The target is a bacterial diguanylate cyclase (GGDEF) domain-containing protein, possibly just one domain of it: MNDLQLDDFKTDENAAMVLLVDDQAMIGEAVRRGLSSEENIDFHFCADPHQAIAHAVRIKPTVILQDLVMPGLDGLSLVREYRNHPATRDIPIIVLSTKEDR

The starting binder is a 119-residue nanobody: QVQLVESGGGLVQAGGTLKLSCAASGSTRGIILEAWYRQAPGKQRELVASILVGGVPFYADSVKGRFTISKDNAENTLYLRMNSLKPEDTAVYYCKALQLRRGNAYDYWGQGTQVTVSS

Predicted structure:
């Protein structure tokens, strides 16, 4: 009885979820538009690095795209926080090299 | 599966220009990030430039203002135009693609193309 209901819910397991952490909203909009034809990829944009861990815990992304150069926060510090949190420590993180100002 | 093939490397004098190409073939849906990396002899591989789906580019400090990454979606080809080349740009350049499919992430790499900048 119960096994039949569980089988009905398995289709969502294969969806991919991208979390982009970048303080520039136009980058989030460009990625969203570029993904619009990718029906099996969900997209979440986080502009506030101080909220990044909470978002990652909530949405459980397949991959985190992380900008290292953000105002007010060292992106490498945020990478360490992902690795310290049990819910996010195994999520792949892809670092983006953004060179606006050094 | 995705196959990446680089071309356009070679020998050039300092101050010169080269344009690298990376042709992608196979099942290319779901590619969300493409990049150029380079590795000089005895050094670790380093990111040179990347481009997100949607066309947003990122550059390492060492190449900003000199190199331009771009993508031709119709030809499934990633480019790196390298201007004002310096001897320290000498390396094997690799193309990379990140693909998301069925809840998983996959990295693909080309076999590399040599760039040599003589003084």
């Amino acid at each position: 009885m119960n096994d039949l209901q569980l089988d009905d819910f398995k289709t969502d397991e294969n969806a991919a979820m991208v979390l982009l952490v970048d303080d520039q909203a136009m980058i989030g909009e460009a990625v969203r538009r570029g993904l619009s034809s990718e029906e099996n990829i969900d997209f979440h944009f986080c502009a506030d690095p101080h909220q990044a861990i909470a978002h990652a815990v909530r949405i459980k992304p397949t991959v985190i795209l992380q900008d290292l150069v953000m105002p007010g926060l060292d992106g490498l510090s945020l990478v360490r926080e992902y690795r310290n949190h049990p819910a996010t420590r195994d999520i792949p993180i892809i670092v983006l090299s953004t060179k606006e100002d050094r | 599966q995705v196959q990446l093939v680089e071309s356009g490397g070679g020998l050039v004098q300092a101050g010169g220009t080269l344009k690298l190409s990376c042709a992608a073939s196979g099942s290319t849906r779901g590619i969300i990030l493409e990049a150029w990396y380079r590795q000089a002899p005895g050094k670790q591989r380093e990111l040179v430039a990347s481009i997100l789906v949607g066309g947003v580019p990122f550059y390492a400090d060492s190449v900003k203002g000199r190199f331009t990454i771009s993508k031709d979606n119709a030809e499934n080809t990633l480019y790196l135009r390298m201007n004002s080349l310096k001897p320290e740009d000498t390396a094997v350049y690799y193309c990379k693609a990140l693909q998301l499919r069925r809840g998983n992430a996959y990295d693909y790499w080309g076999q590399g193309t040599q760039v040599t900048v003589s003084s």

The target site combines hydrophobic strand residues (A16, V18, I41, V63, L65, I94), a helical stretch from I27 to L35, and loops carrying N14, E38, L96 and S97. Numbering runs sequentially along each chain, not by an antibody scheme, and every swap is in the binder, whose variable loops are CDR1, CDR2 and CDR3. All structures and binding effects here are computed, not measured. Each trial is compared with the parent sequence, the best design so far.

## Trial 1: R29Y/G54E/V56I

The starting binder has no reliable placement on the target, so its contacts are unknown. What is R29Y/G54E/V56I, spanning CDR1 and CDR2, likely to do to binding?

Prediction: Likely diminish it. The placement stays uncertain, and no single swap can be blamed.

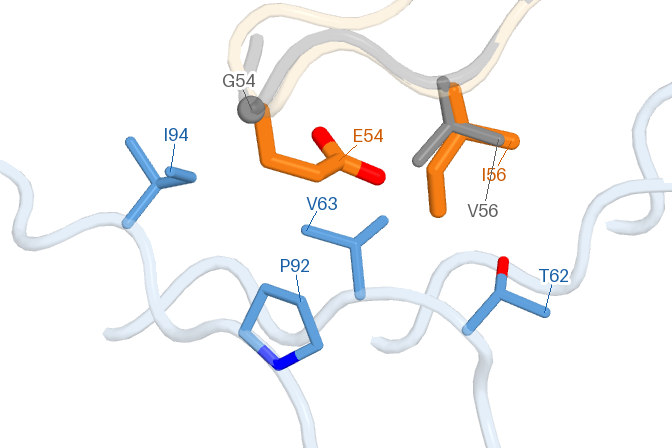
G54E/V56I near target T62, V63 and I94, with the old binder overlaid on the new pose (old side chains gray, new orange, target blue). In every panel, a dashed line is a polar contact in that particular model; the description keeps to bonds found in a majority of the models.

## Trial 2: G103D

Does G103D, which puts an acid in place of a flexible CDR3 glycine, make the binder less effective?

Prediction: No, about equally effective. It still finds no clear pose, and G103 stays.

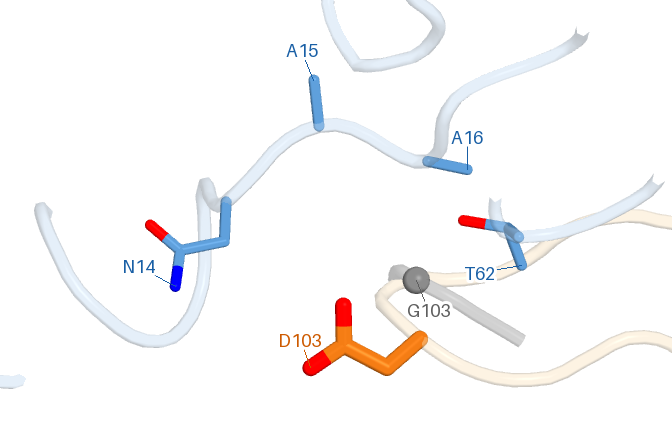
G103D beside target N14, A15, A16 and T62.

## Trial 3: G30N

If the parent sequence acquires G30N, adding a polar side chain to CDR1, which way does binding move?

Prediction: Probably nowhere. The pose remains unresolved, and the swap is dropped.

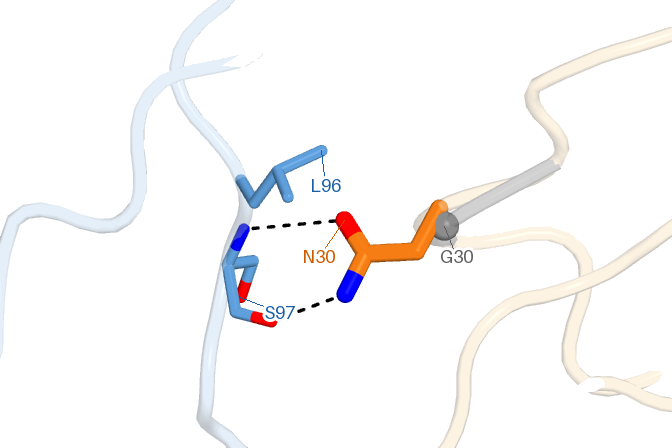
G30N near target L96 and S97, with the old binder overlaid on the new pose.

## Trial 4: L52G

L52G strips a hydrophobic side chain from CDR2. Does this variant outperform the parent sequence?

Prediction: No, it underperforms, with no dependable contacts to explain why.

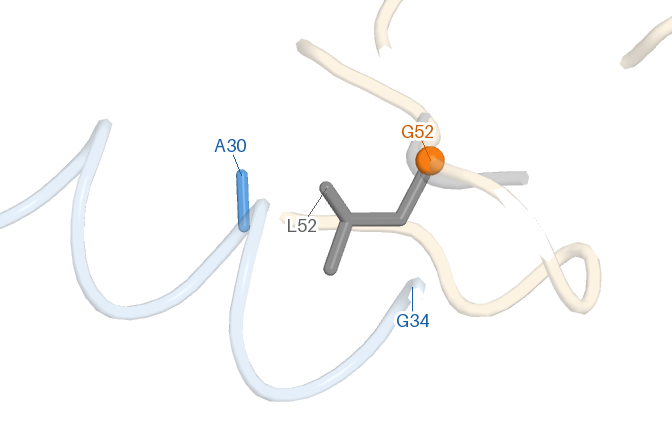
L52G near target A30 and G34, with the old binder overlaid on the new pose.

## Trial 5: L52W

Does L52W, a bulky aromatic at the same position, compromise binding?

Prediction: Yes, it does. The pose is still uncertain, but losses with both glycine and tryptophan suggest that leucine's intermediate size suits this spot.

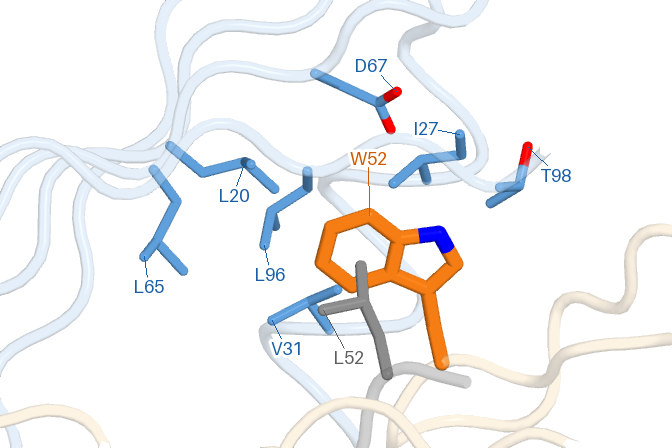
L52W among target I27, V31, L65 and L96.

## Trial 6: R102L

R102L trades a positive charge in CDR3 for a hydrophobic group. How does predicted affinity change?

Prediction: It falls. Without a trustworthy pose, the cause stays open.

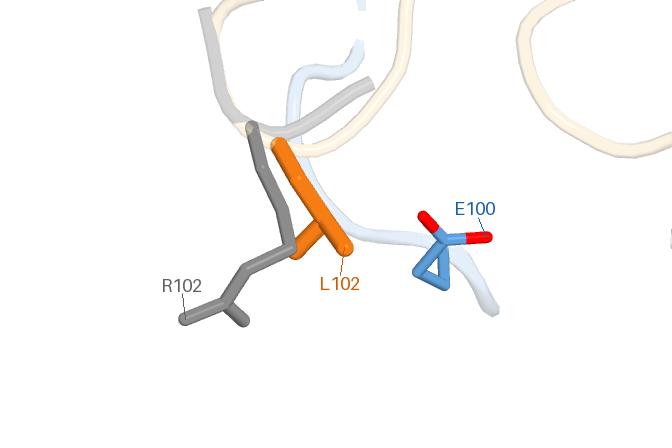
R102L near target E100, with the old binder overlaid on the new pose.

## Trial 7: D107E

D107E lengthens an acidic CDR3 side chain by one carbon. What is it likely to do to binding?

Prediction: Likely enhance it, and the swap is kept. The binder now has a credible pose, although E107 only grazes target I94, which hardly explains the gain.

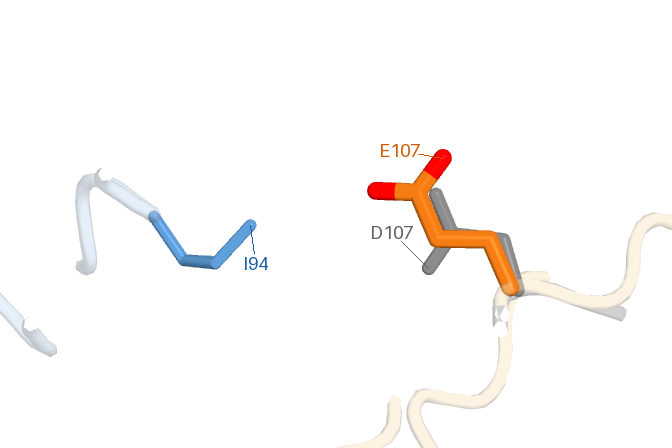
D107E beside target I94.

## Trial 8: L100V

In CDR3, L100 rests against target A16, I41 and V63. Does the shorter side chain of L100V make the binder less effective?

Prediction: Yes, less effective, and the pose becomes uncertain again. In this parent sequence, the loop may need leucine's reach.

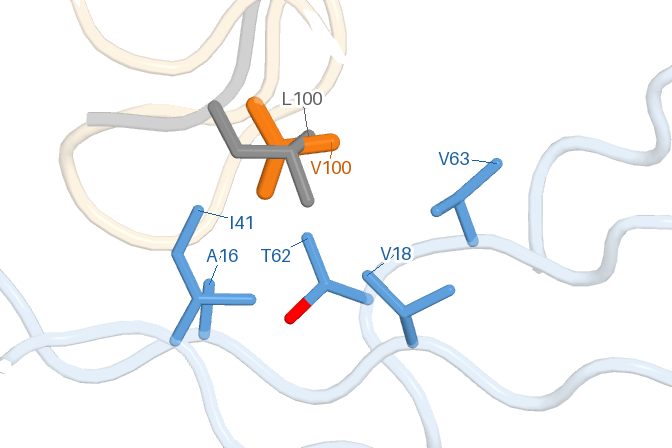
L100V among target A16, V18, I41 and V63.

## Trial 9: L98V

L98, also in CDR3, only brushes target V63, L65 and I94. If the parent sequence acquires L98V, which way does binding move?

Prediction: Sharply upward, most likely, and the swap carries forward. V98 nestles against target I94, while binder I32 gains contact with target L65. A compact, branched side chain may let these hydrophobic surfaces fit together more closely.

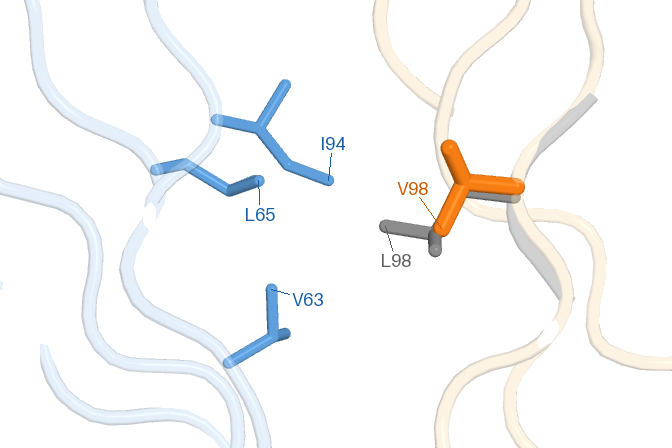
L98V beside target V63, L65 and I94.

## Trial 10: I32W/V53Y/G103Y

Binder I32 meets target L65, V53 lies against the target helix at G34 and L35, and G103 shares a backbone hydrogen bond with target N14. Does I32W/V53Y/G103Y, adding an aromatic to each CDR, outperform the parent sequence?

Prediction: No, it underperforms badly and loses its defined pose. The rings may crowd closely fitting surfaces, though their effects cannot be separated.

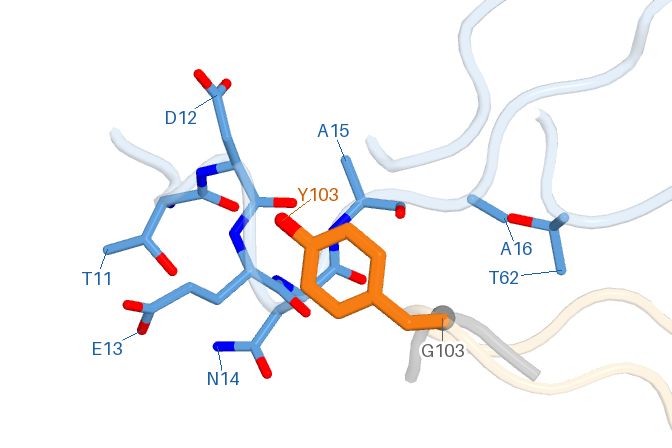
G103Y near target N14, A15 and A16, with the variant overlaid on the earlier pose.

## Trial 11: I32L/F58I/L100Y

F58 in CDR2 covers target I27, L96 and S97, while binder I32 and L100 sit on the target's strands. Does I32L/F58I/L100Y compromise binding?

Prediction: Yes, severely, and no reliable pose remains. Reshaping these hydrophobic contacts together probably spoils the fit.

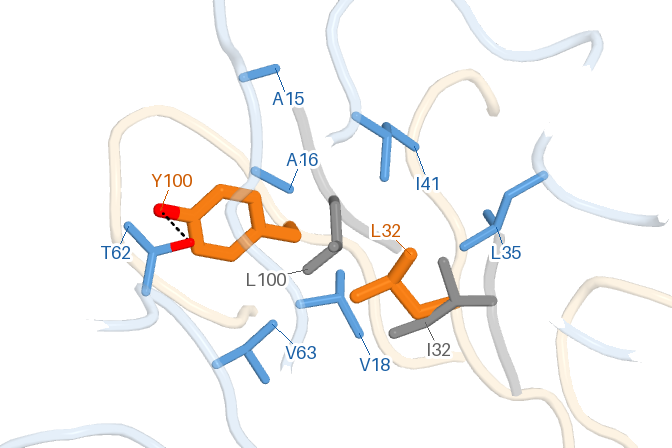
I32L/L100Y among target A16, V18, I41 and V63.

## Trial 12: V98G

V98G removes the side chain resting on target I94. How does predicted affinity change?

Prediction: It falls steeply, and the placement becomes unclear. Valine seems to be the size that fits: leucine may be too long, while glycine offers no packing and loosens the backbone.

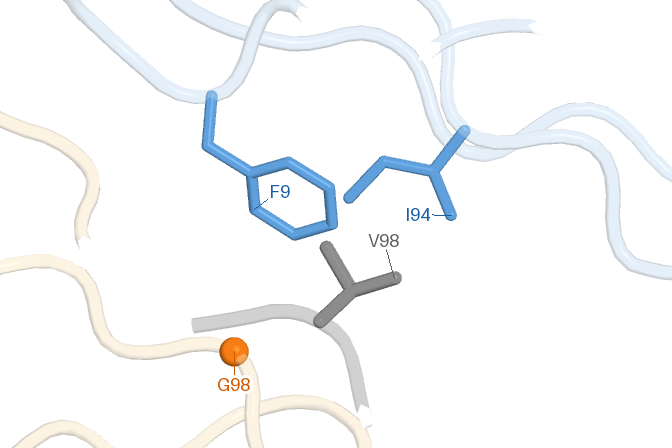
V98G near target F9 and I94.

## Trial 13: G30R/F58P/L100D

The backbone of binder G30 hydrogen-bonds to target E38, while binder F58 and L100 cover hydrophobic patches. What is G30R/F58P/L100D likely to do to binding?

Prediction: Likely diminish it greatly, leaving no dependable pose. Any of the three could contribute: arginine adds bulk, proline constrains the backbone, and aspartate is costly to bury.

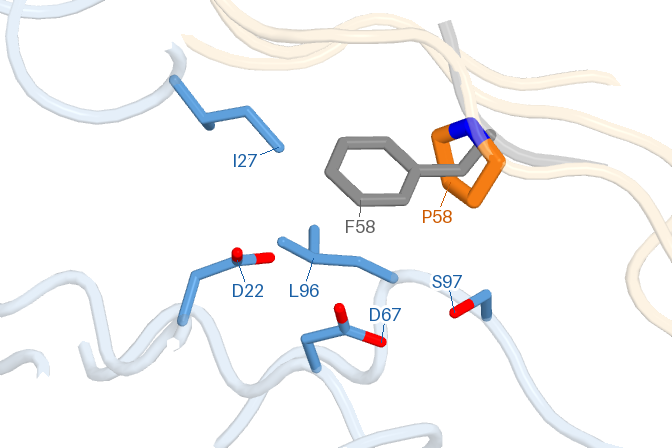
F58P near target I27, L96 and S97, with the variant overlaid on the earlier pose.

## Trial 14: V56T

V56 in CDR2 leans on target I27. Does V56T, which replaces a methyl with a hydroxyl, make the binder less effective?

Prediction: Yes, far less effective. T56 still meets target I27, so that contact alone does not explain the drop. A polar group may be poorly tolerated against this nonpolar partner.

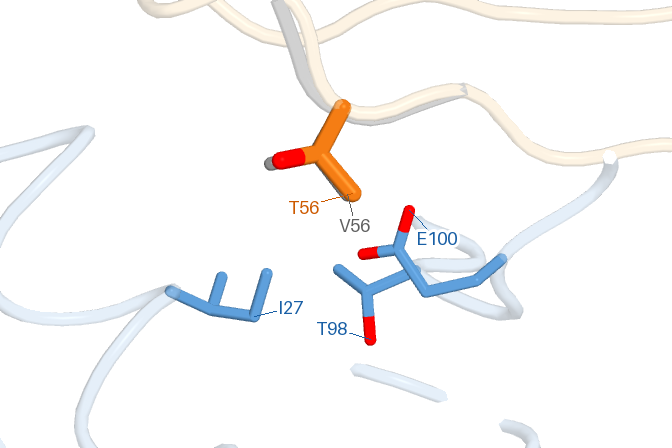
V56T near target I27, T98 and E100, with the old binder overlaid on the new pose.

## Trial 15: F58L/L100Y/G103Q

Binder F58 occupies the target's I27 side, while L100 and G103 hold the side around target A16 and N14. If the parent sequence acquires F58L/L100Y/G103Q, which way does binding move?

Prediction: Probably nowhere, and the parent sequence stays. The pose changes, however. L58 now meets target N14, A15, N40 and I41. Y100 hydrogen-bonds to target D22 and lies against I27 and L96, while Q103 skims target I27. The loops have roughly traded patches, so new contacts may offset those lost.

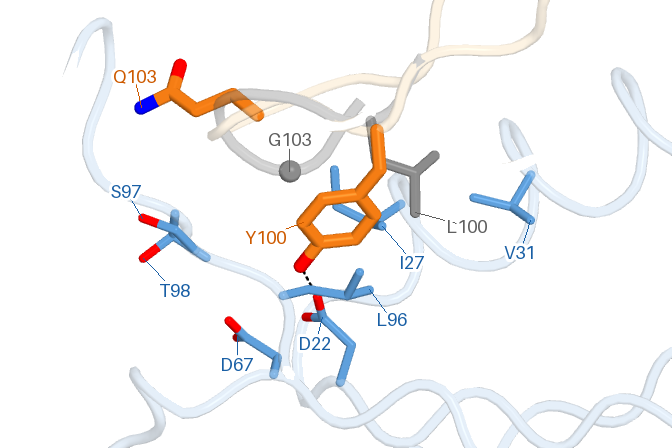
L100Y/G103Q near target D22, I27 and L96, with the old binder overlaid on the new pose.

## Trial 16: L33I/L100V/R102N

L33 in CDR1 contacts target I94. In CDR3, L100 sits on target A16, I41 and V63, and R102 just reaches target N14. Does L33I/L100V/R102N outperform the parent sequence?

Prediction: Yes, it does, and all three swaps are kept. I33 retains target I94, V100 meets target A16, V18 and I41, and N102 settles against target N14. Binder I32 also gains target V18. L100V alone loses in trial 8, so its effect may depend on V98 or the accompanying swaps, and none earns individual credit.

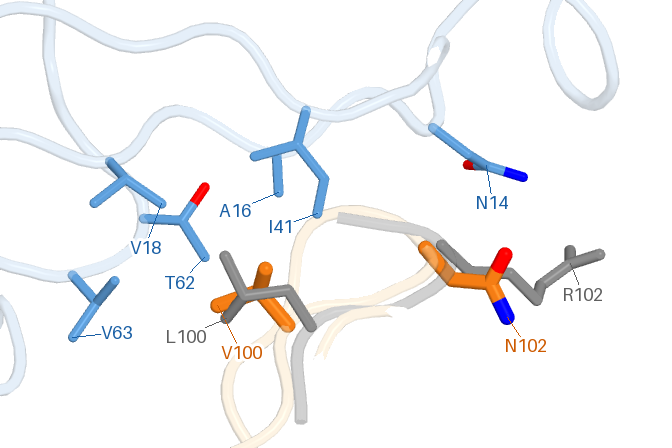
L100V/R102N among target N14, A16, V18 and I41.

## Trial 17: R29Y/V53F/A105Y

Binder R29 forms a salt bridge with target E38 and a hydrogen bond to the backbone of target S37. Binder V53 rests on the helix, and A105 in CDR3 on target V63. Does R29Y/V53F/A105Y compromise binding?

Prediction: Yes, heavily, and the pose is no longer clear. The lost charge pair and added bulk are both plausible causes.

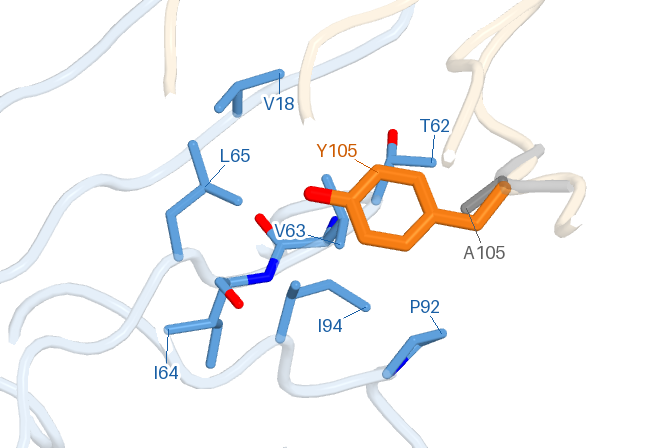
A105Y near target V63, L65 and I94, with the variant overlaid on the earlier pose.

## Trial 18: R29K/G30F/G54D

Binder R29 and G30 both engage target E38, while G54 in CDR2 lightly touches target A30 and G34. How does R29K/G30F/G54D change predicted affinity?

Prediction: It falls sharply, with no reliable pose. Lysine keeps the charge but may miss arginine's hydrogen-bond geometry, and replacing the glycines may crowd or strain their loops.

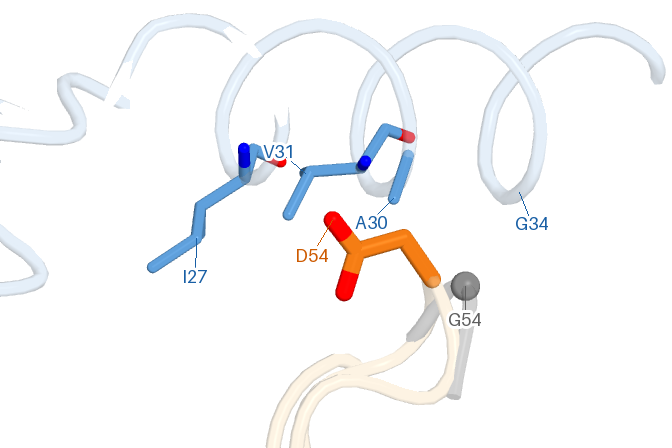
G54D near target A30, V31 and G34, with the variant overlaid on the earlier pose.

## What this target wants

The best design comes from trial 16 and carries L33I/L98V/L100V/R102N/D107E: QVQLVESGGGLVQAGGTLKLSCAASGSTRGIIIEAWYRQAPGKQRELVASILVGGVPFYADSVKGRFTISKDNAENTLYLRMNSLKPEDTAVYYCKAVQVRNGNAYEYWGQGTQVTVSS

It is predicted to bind far better than the start, with moderate confidence in the modelled interface.

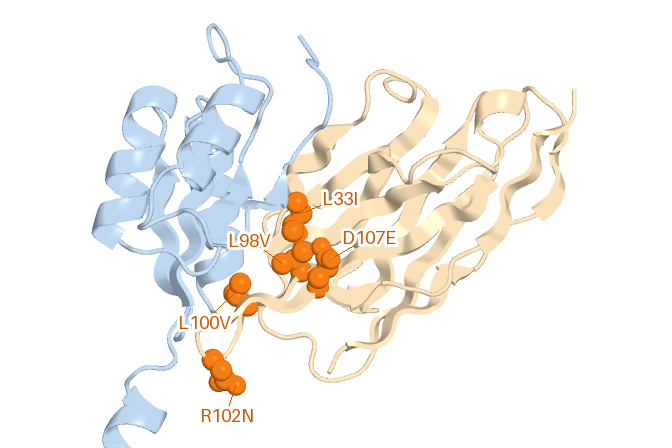
The final complex, with the target pale blue, the binder pale orange and side chains that differ from the start as orange spheres.

The predictions favor compact hydrophobic side chains over the target's strands: binder I32 on V18 and L65, I33 and V98 on I94, V100 on A16, V18 and I41, and A105 on V63. Valine at 98 has the clearest support, and glutamate at 107 also helps, for reasons that remain unclear. In CDR2, nonpolar L52, V53, V56 and F58 cover the target helix and the loop around L96.

Polar contacts complete the interface, with binder R29 and G30 at target E38, and binder N102 and the G103 backbone at target N14.

The predictions disfavor glycine at binder positions 52 and 98, tryptophan at 52 and threonine at 56. They also disfavor adding several aromatics at once, though those trials cannot single out a position.